User: How does this nanobody sit on its target, a SinR family protein from Vibrio?

Target: MAVYCVSYDLNSPGQKYEKVHEVLKNFSKWYHIMDSTWLISTHYNAIQIRDMISPYLDESDKMFVSRVNEYSGWLTADEWAWLSENV

Starting binder: EVQLLESGGGEVQPGGSLRLSCAASGFTFSDYVMSWYRQAPGKQREWVSTIAPDGMTLWAESVKGRFTISRDNAKNTLYLQMSSLRAEDTAVYYCAKPPSSGFHPPSLSRRYWGQGTLVTVKP

Predicted complex (target, then binder):
């Protein structure tokens, strides 16, 4: 299990946000930390995560998936708690 | 060389069932998330369902509960079991492999596609 940060920038979003959200919520542990940024805990690697989300994206969209090893931020207590439990 | 060969399409009555297969070669099938897409006449190609290497599945709302995606990693084969077929399911169905490398941007134009197999649902 590893924690990944998934961030995206969707053009002409329409229903894309809801569809991307549904995929991300299928992971057993997730946190929607910012508008377009999610944390997930999973045994999948970054390429596999990309390929589960990319069916909903088109050529104009961006998505970045990174593994979280070291982290810091300006966050709420709940966000810090989730990170401490899962990273 | 990546090759994807779809089969199992045909003509079927409403409410009927079909099982599509996709024989894959030229890559390590068990490493990849695999998907089915479909394209109805005059429409854009649309996503149908996705399966991870260990069997986690995702599906489009329009096929939820009617289609089941599966894979046999030992046989390098992807499947789509379709049931309760409707006229709006008429389309060419495509097996899709994502790009081989994490350094290439993912896009529909960068996926590998098979030739497709036609499914026609008729009264």
């Amino acid at each position: 299990m590893a924690v990944y940060c998934v961030s995206y920038d969707l053009n002409s979003p329409g229903q894309k946000y809801e569809k991307v959200h549904e995929v991300l919520k299928n992971f057993s542990k997730w946190y929607h930390i910012m508008d377009s940024t999610w944390l997930i805990s999973t045994h999948y690697n970054a390429i596999q995560i990309r390929d589960m989300i990319s069916p909903y994206l088109d050529e104009s969209d961006k998505m970045f998936v990174s593994r979280v090893n070291e982290y810091s931020g300006w966050l709420t207590a709940d966000e810090w708690a989730w990170l401490s439990e899962n990273v | 060389e990546v090759q994807l060969l779809e089969s199992g399409g045909g003509e079927v009555q409403p409410g009927g069932s079909l099982r599509l297969s996709c024989a894959a070669s030229g890559f390590t099938f068990s490493d990849y998330v695999m998907s089915w897409y479909r394209q109805a006449p005059g429409k854009q190609r649309e996503w149908v369902s996705t399966i991870a290497p260990d069997g986690m599945t995702l599906w489009a709302e329009s096929v939820k509960g009617r289609f089941t995606i599966s894979r046999d990693n030992a046989k390098n084969t992807l499947y789509l079991q379709m049931s309760s077929l409707r006229a709006e399911d008429t389309a060419v169905y495509y097996c899709a492999k994502p790009p081989s490398s994490g350094f290439h941007p993912p896009s529909l134009s960068r996926r590998y596609w098979g030739q497709g197999t036609l499914v026609t649902v008729k009264p």

Model: All structures and binding effects here are computed, not measured. Numbering runs sequentially along each chain, without an antibody scheme.

The binder covers a largely helical surface. Its CDR1 Val33 rests against target Gln48, Asp51 and Met52, and framework Trp47 against target Pro55 and Tyr56. In CDR2, Ala52, Met56 and Leu58 together cover target Val23, Asn26, Tyr44 and Met52, while Asp54 hydrogen-bonds to target His43 and Tyr44. CDR3 meets target Arg50, Asp51 and Ser54. Each mutant is compared with the reference, the best design so far, initially this one.

User: What does p.Ser107Tyr do in CDR3?

Model: It is predicted to be tolerated. Serine only grazes target Glu59, and tyrosine finds no lasting contact, so the ring seems to add nothing. Neutral mutations like this are not carried forward.

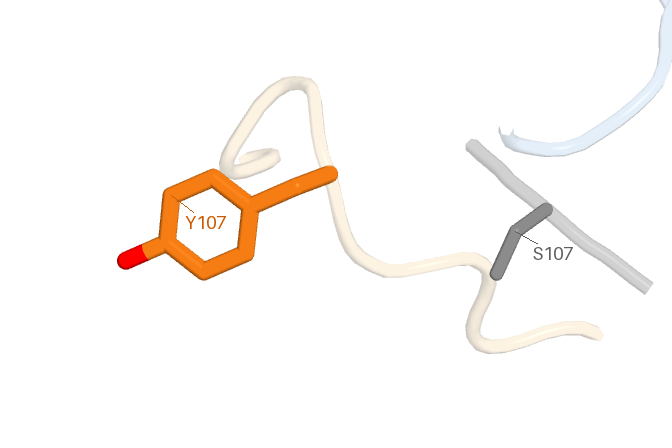
Overlay for p.Ser107Tyr, with the old side chain gray and the new orange; target residues, blue in close-ups, are too distant to appear here. In every panel, a dashed line is a polar contact in that particular model; the text goes by what most predictions agree on, which may be fewer bonds.

User: And p.Leu58Tyr in CDR2?

Model: Predicted affinity is essentially unchanged. Tyrosine keeps leucine's contact with target Val23 but trades Met52 for packing and a hydrogen bond with Asn26, plausibly an even exchange.

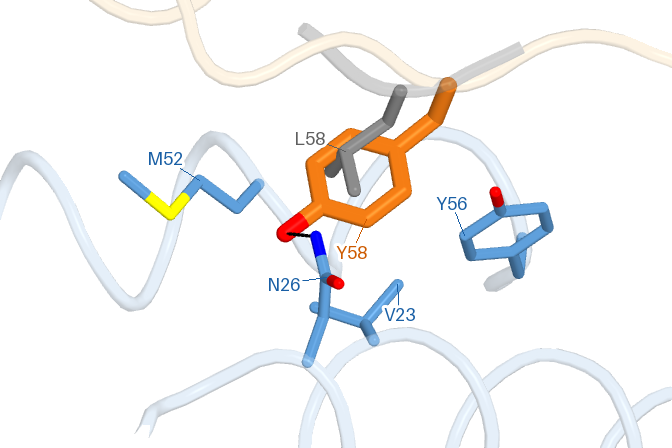
The p.Leu58Tyr mutation beside target Val23, Asn26, Met52 and Tyr56.

User: What about p.Asp54Ser, in the same loop?

Model: Predicted affinity decreases sharply. Aspartate hydrogen-bonds to target His43 and Tyr44 and lies against the latter. Serine may be too short to do this, though the mutant cannot be placed reliably.

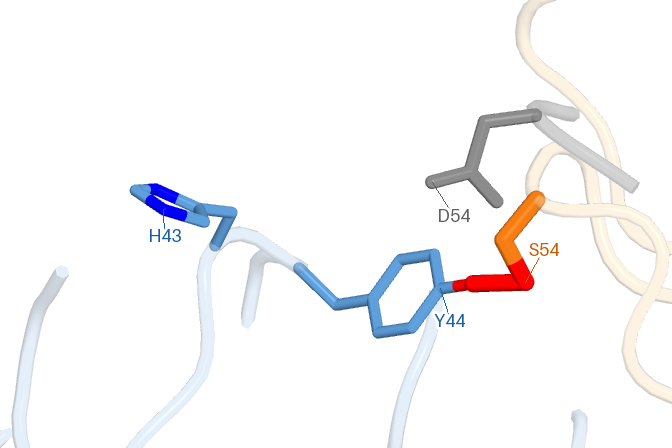
The p.Asp54Ser mutation with target His43 and Tyr44.

User: How does p.Ser35Asn fare in CDR1?

Model: It is predicted to be neutral. Serine has no stable target partner, and the longer asparagine merely brushes target Pro55, apparently too lightly to matter.

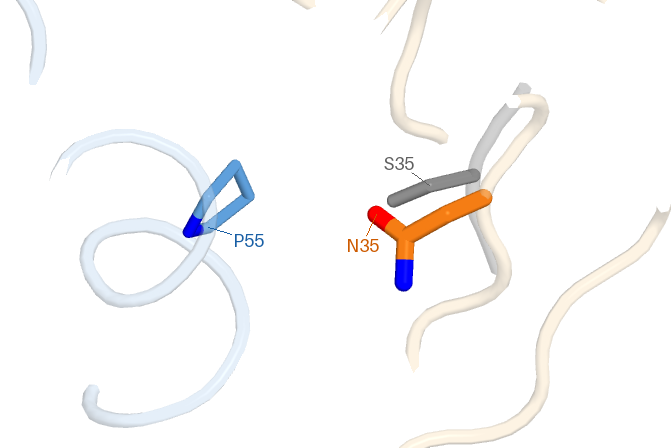
The p.Ser35Asn mutation near target Pro55.

User: What happens with p.Asp54Glu?

Model: This mutation is predicted to be tolerated. Glutamate still leans on target Tyr44 but loses both of aspartate's hydrogen bonds, and binder Pro99 and Ser101 lose their backbone bonds to target Arg50. Binder Met56 gains contact with target Phe27. Given the serine result, charge or packing may matter more here than those exact bonds.

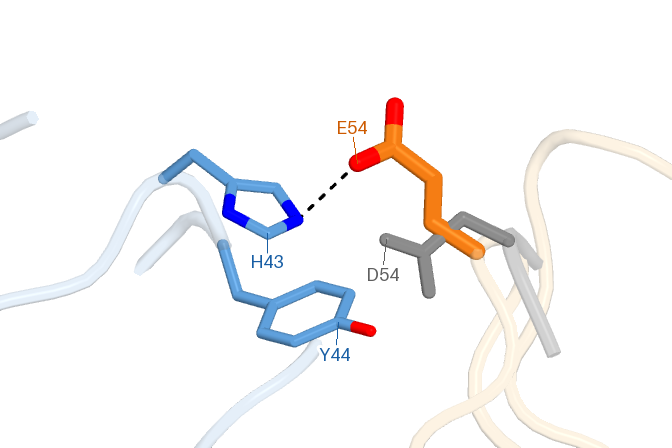
The p.Asp54Glu mutation with target His43 and Tyr44.

User: And p.Ser107Glu?

Model: Predicted binding stays level. The faint contact with target Glu59 disappears, and glutamate may simply keep clear of that like charge.

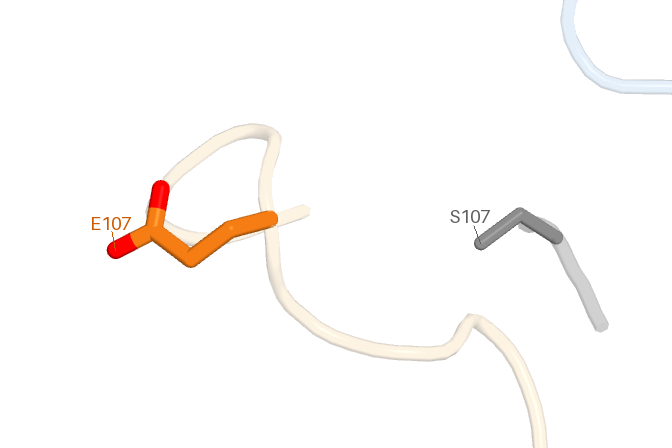
Overlay for p.Ser107Glu, with no target residue in range.

User: What about p.Ser107Asn?

Model: It too is predicted to be tolerated. Asparagine skims target Glu59 as serine does, suggesting that this side chain contributes little in the current reference.

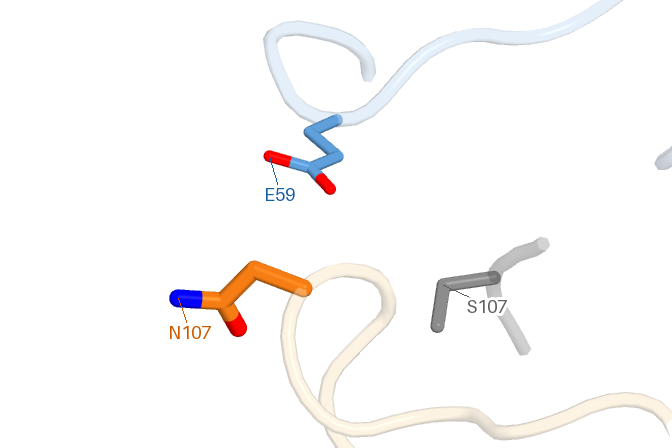
Overlay for p.Ser107Asn near target Glu59.

User: Does p.Pro99Ala in CDR3 change anything?

Model: Modelled affinity holds about steady. Proline's backbone hydrogen bond to target Arg50 gives way to a glancing contact, so that bond appears dispensable.

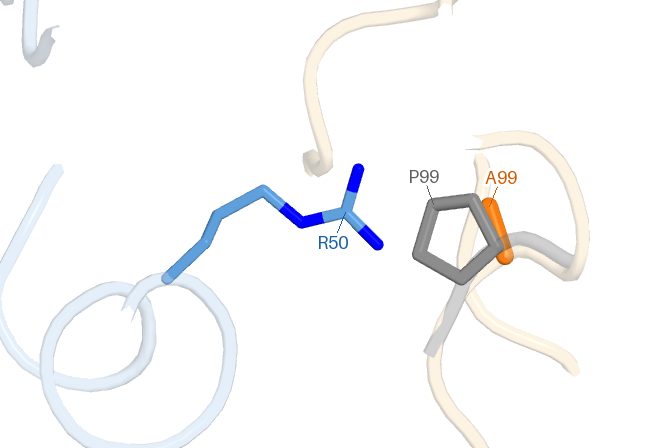
The p.Pro99Ala mutation beside target Arg50.

User: How about p.Val33Lys?

Model: It is predicted to be severely damaging. Valine fits against target Gln48, Asp51 and Met52, whereas the mutant has no dependable binding pose. A long, charged side chain probably fits poorly here, even with an aspartate nearby.

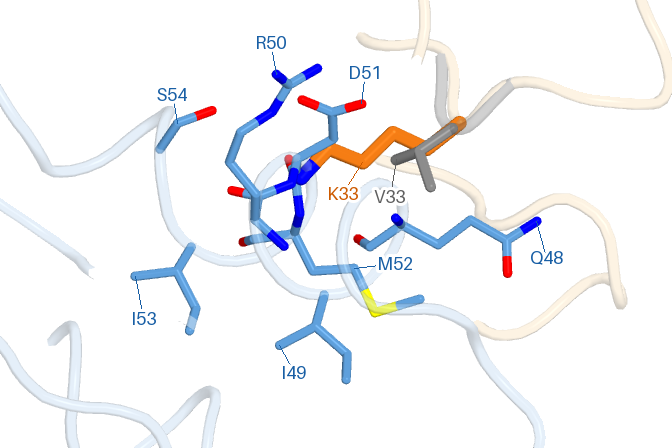
The p.Val33Lys mutant laid onto the reference pose, with target residues Gln48 through Ser54.

User: What does p.His104Ala do in CDR3?

Model: It is predicted to improve binding, and this mutant becomes the reference. Neither histidine nor alanine holds a target contact, but binder Pro106 now settles against target Glu59. The effect may be indirect, with the smaller side chain letting the loop lie differently.

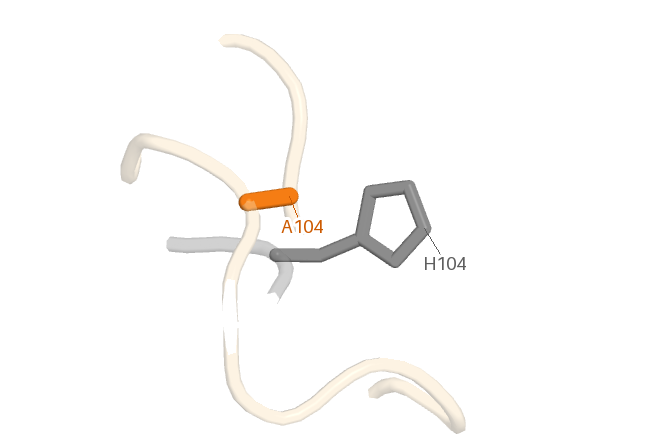
The p.His104Ala mutation, with no target residue close enough to show.

User: And p.Leu58Ile?

Model: Predicted affinity increases, so Ile58 joins Ala104 in the reference. Leucine touches target Val23 and Met52; isoleucine keeps Met52 and exchanges Val23 for Pro55 and Tyr56. Binder Ala52 also gains contact with target Met52. Branching closer to the backbone may suit this hydrophobic patch better.

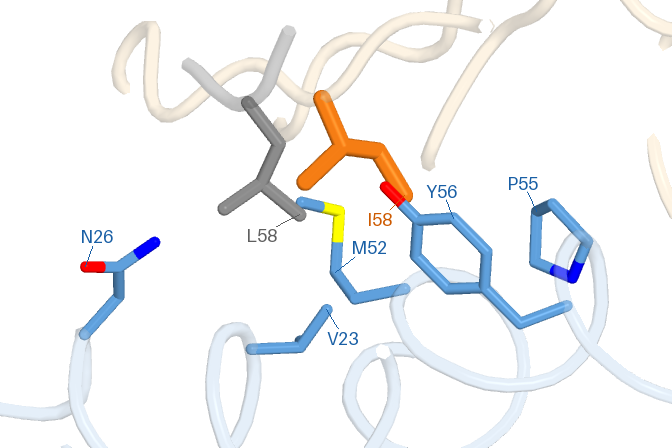
The p.Leu58Ile mutation among target Val23, Asn26, Met52, Pro55 and Tyr56.

User: What about p.Met56Ile in CDR2?

Model: It is predicted to impair binding. In the reference, methionine lies against target Asn26, Tyr44 and Met52, while isoleucine hardly reaches the last two. The shorter, branched side chain probably cannot span this surface.

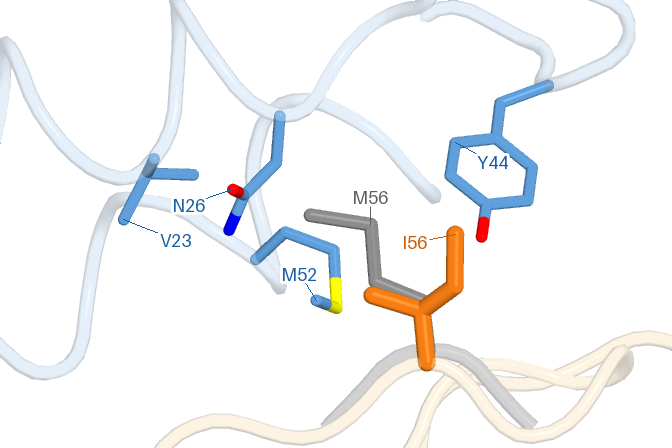
The p.Met56Ile mutation with target Val23, Asn26, Tyr44 and Met52.

User: How does p.Val33Tyr fare?

Model: Predicted affinity decreases steeply. No convincing pose emerges to replace valine's fit against target Gln48, Asp51 and Met52, and the likely reason is that the ring needs too much room.

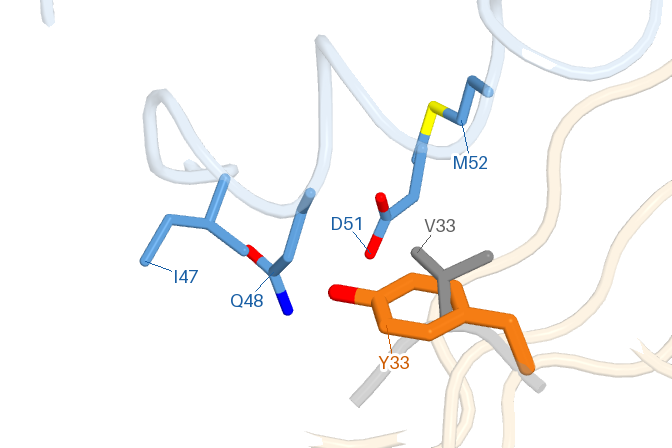
The p.Val33Tyr mutation with target Ile47, Gln48, Asp51 and Met52.

User: And p.Pro98Arg in CDR3?

Model: It is predicted to be highly damaging. Arginine retains proline's contact with target Asp51 and adds a hydrogen bond to target Ser54. Binder Ile58 gains target Val23, while binder Pro106 loses target Glu59. These contacts do not explain so large a drop; proline's rigidity may help shape the loop.

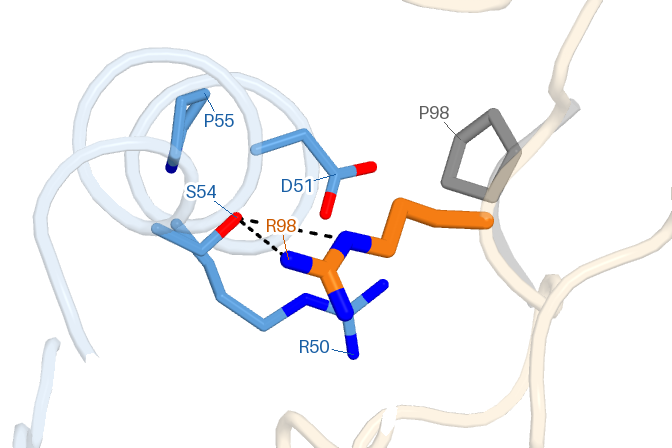
The p.Pro98Arg mutation beside target Arg50, Asp51, Ser54 and Pro55.

User: What happens with p.Trp59Tyr in CDR2?

Model: Binding is predicted to be impaired. Either ring only brushes target Tyr56, but the surroundings change. Binder Ile58 swaps target Tyr56 for Val23, and binder Pro106 leaves target Glu59. A salt bridge from binder Glu61 to target Lys19 disappears as one forms from binder Lys64 to target Glu22. Tryptophan may help position its neighbours.

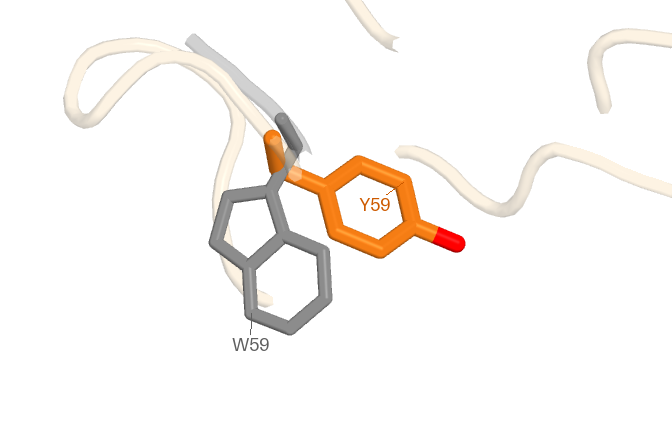
The p.Trp59Tyr mutation, with no target residue near enough to draw.

User: How about p.Met56Tyr?

Model: It is predicted to be tolerated, leaving the reference as it is. The ring keeps methionine's contacts with target Asn26 and Met52 but not Tyr44, and binder Ile58 loses target Met52. Unlike isoleucine, tyrosine seems to have enough reach.

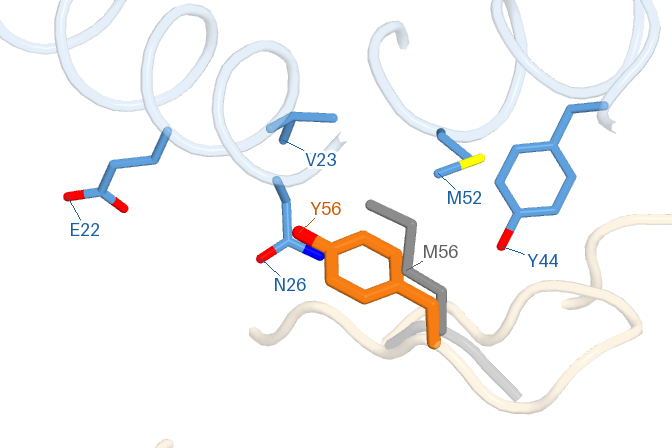
The p.Met56Tyr mutation among target Glu22, Val23, Asn26, Tyr44 and Met52.

User: And p.Val33His?

Model: It is predicted to impair binding severely. Valine nestles against target Gln48, Asp51 and Met52, but this mutant has no trustworthy placement. Lysine, tyrosine and histidine differ chemically yet are all larger, which points to a size limit.

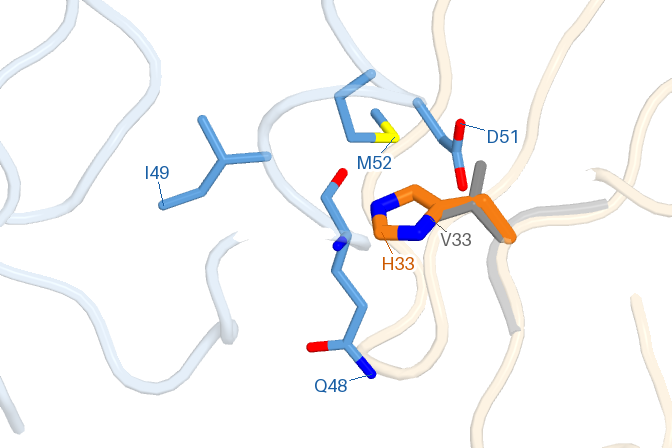
The p.Val33His mutant laid onto the reference pose, with target Gln48, Ile49, Asp51 and Met52.

User: What does p.Arg111Trp do in CDR3?

Model: It is predicted to be advantageous and enters the reference. Arginine hydrogen-bonds to target Ser54 in the starting design but by now only grazes it, as does tryptophan. Binder Ser107 gains packing against target Glu59, so the loop may shift, although tryptophan's own contacts do not explain the benefit.

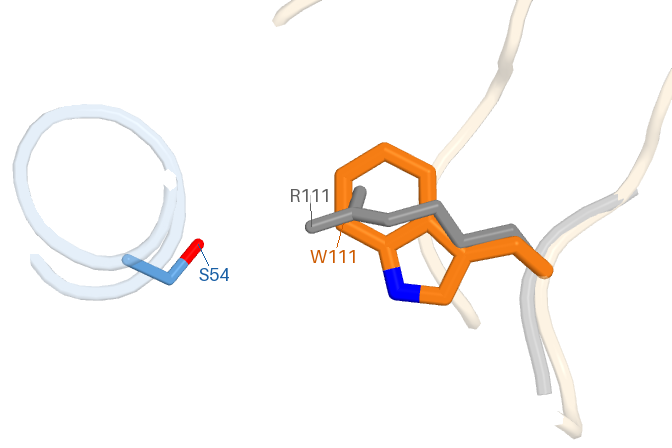
The p.Arg111Trp mutation near target Ser54.

User: Which design comes out best overall?

Model: The one combining p.Leu58Ile, p.His104Ala and p.Arg111Trp: EVQLLESGGGEVQPGGSLRLSCAASGFTFSDYVMSWYRQAPGKQREWVSTIAPDGMTIWAESVKGRFTISRDNAKNTLYLQMSSLRAEDTAVYYCAKPPSSGFAPPSLSRWYWGQGTLVTVKP

Its predicted binding is far better than the starting design's, with moderate confidence in the modelled interface.

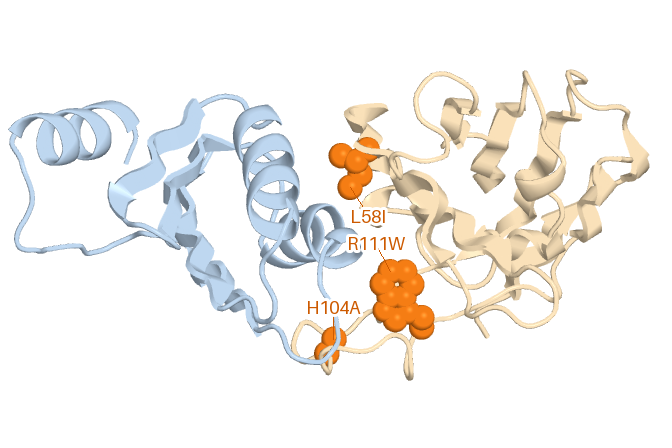
The whole final complex, with the target pale blue, the binder pale orange and the changed side chains as orange spheres.

User: So what does this target want from a binder?

Model: The predictions favor close, largely hydrophobic packing along the target surface from Gln48 to Tyr56. On the binder, that means compact Val33, aromatic Trp47, branched Ile58 and Ala52, though Trp47 and Ala52 are never varied. Binder position 56 needs reach, from methionine or tyrosine, and position 54 suits an acidic side chain against target Tyr44.

In CDR3, they favor Pro98 against target Asp51, along with Ala104 and Trp111, which each accompany new loop packing on target Glu59. Binder positions 35, 99 and 107 accept the substitutions tried in the starting design.

They argue against larger residues at binder position 33, serine at 54, isoleucine at 56, tyrosine at 59 and arginine at 98. An added hydrogen bond does not ensure better predicted binding, and residues that scarcely meet the target can still matter.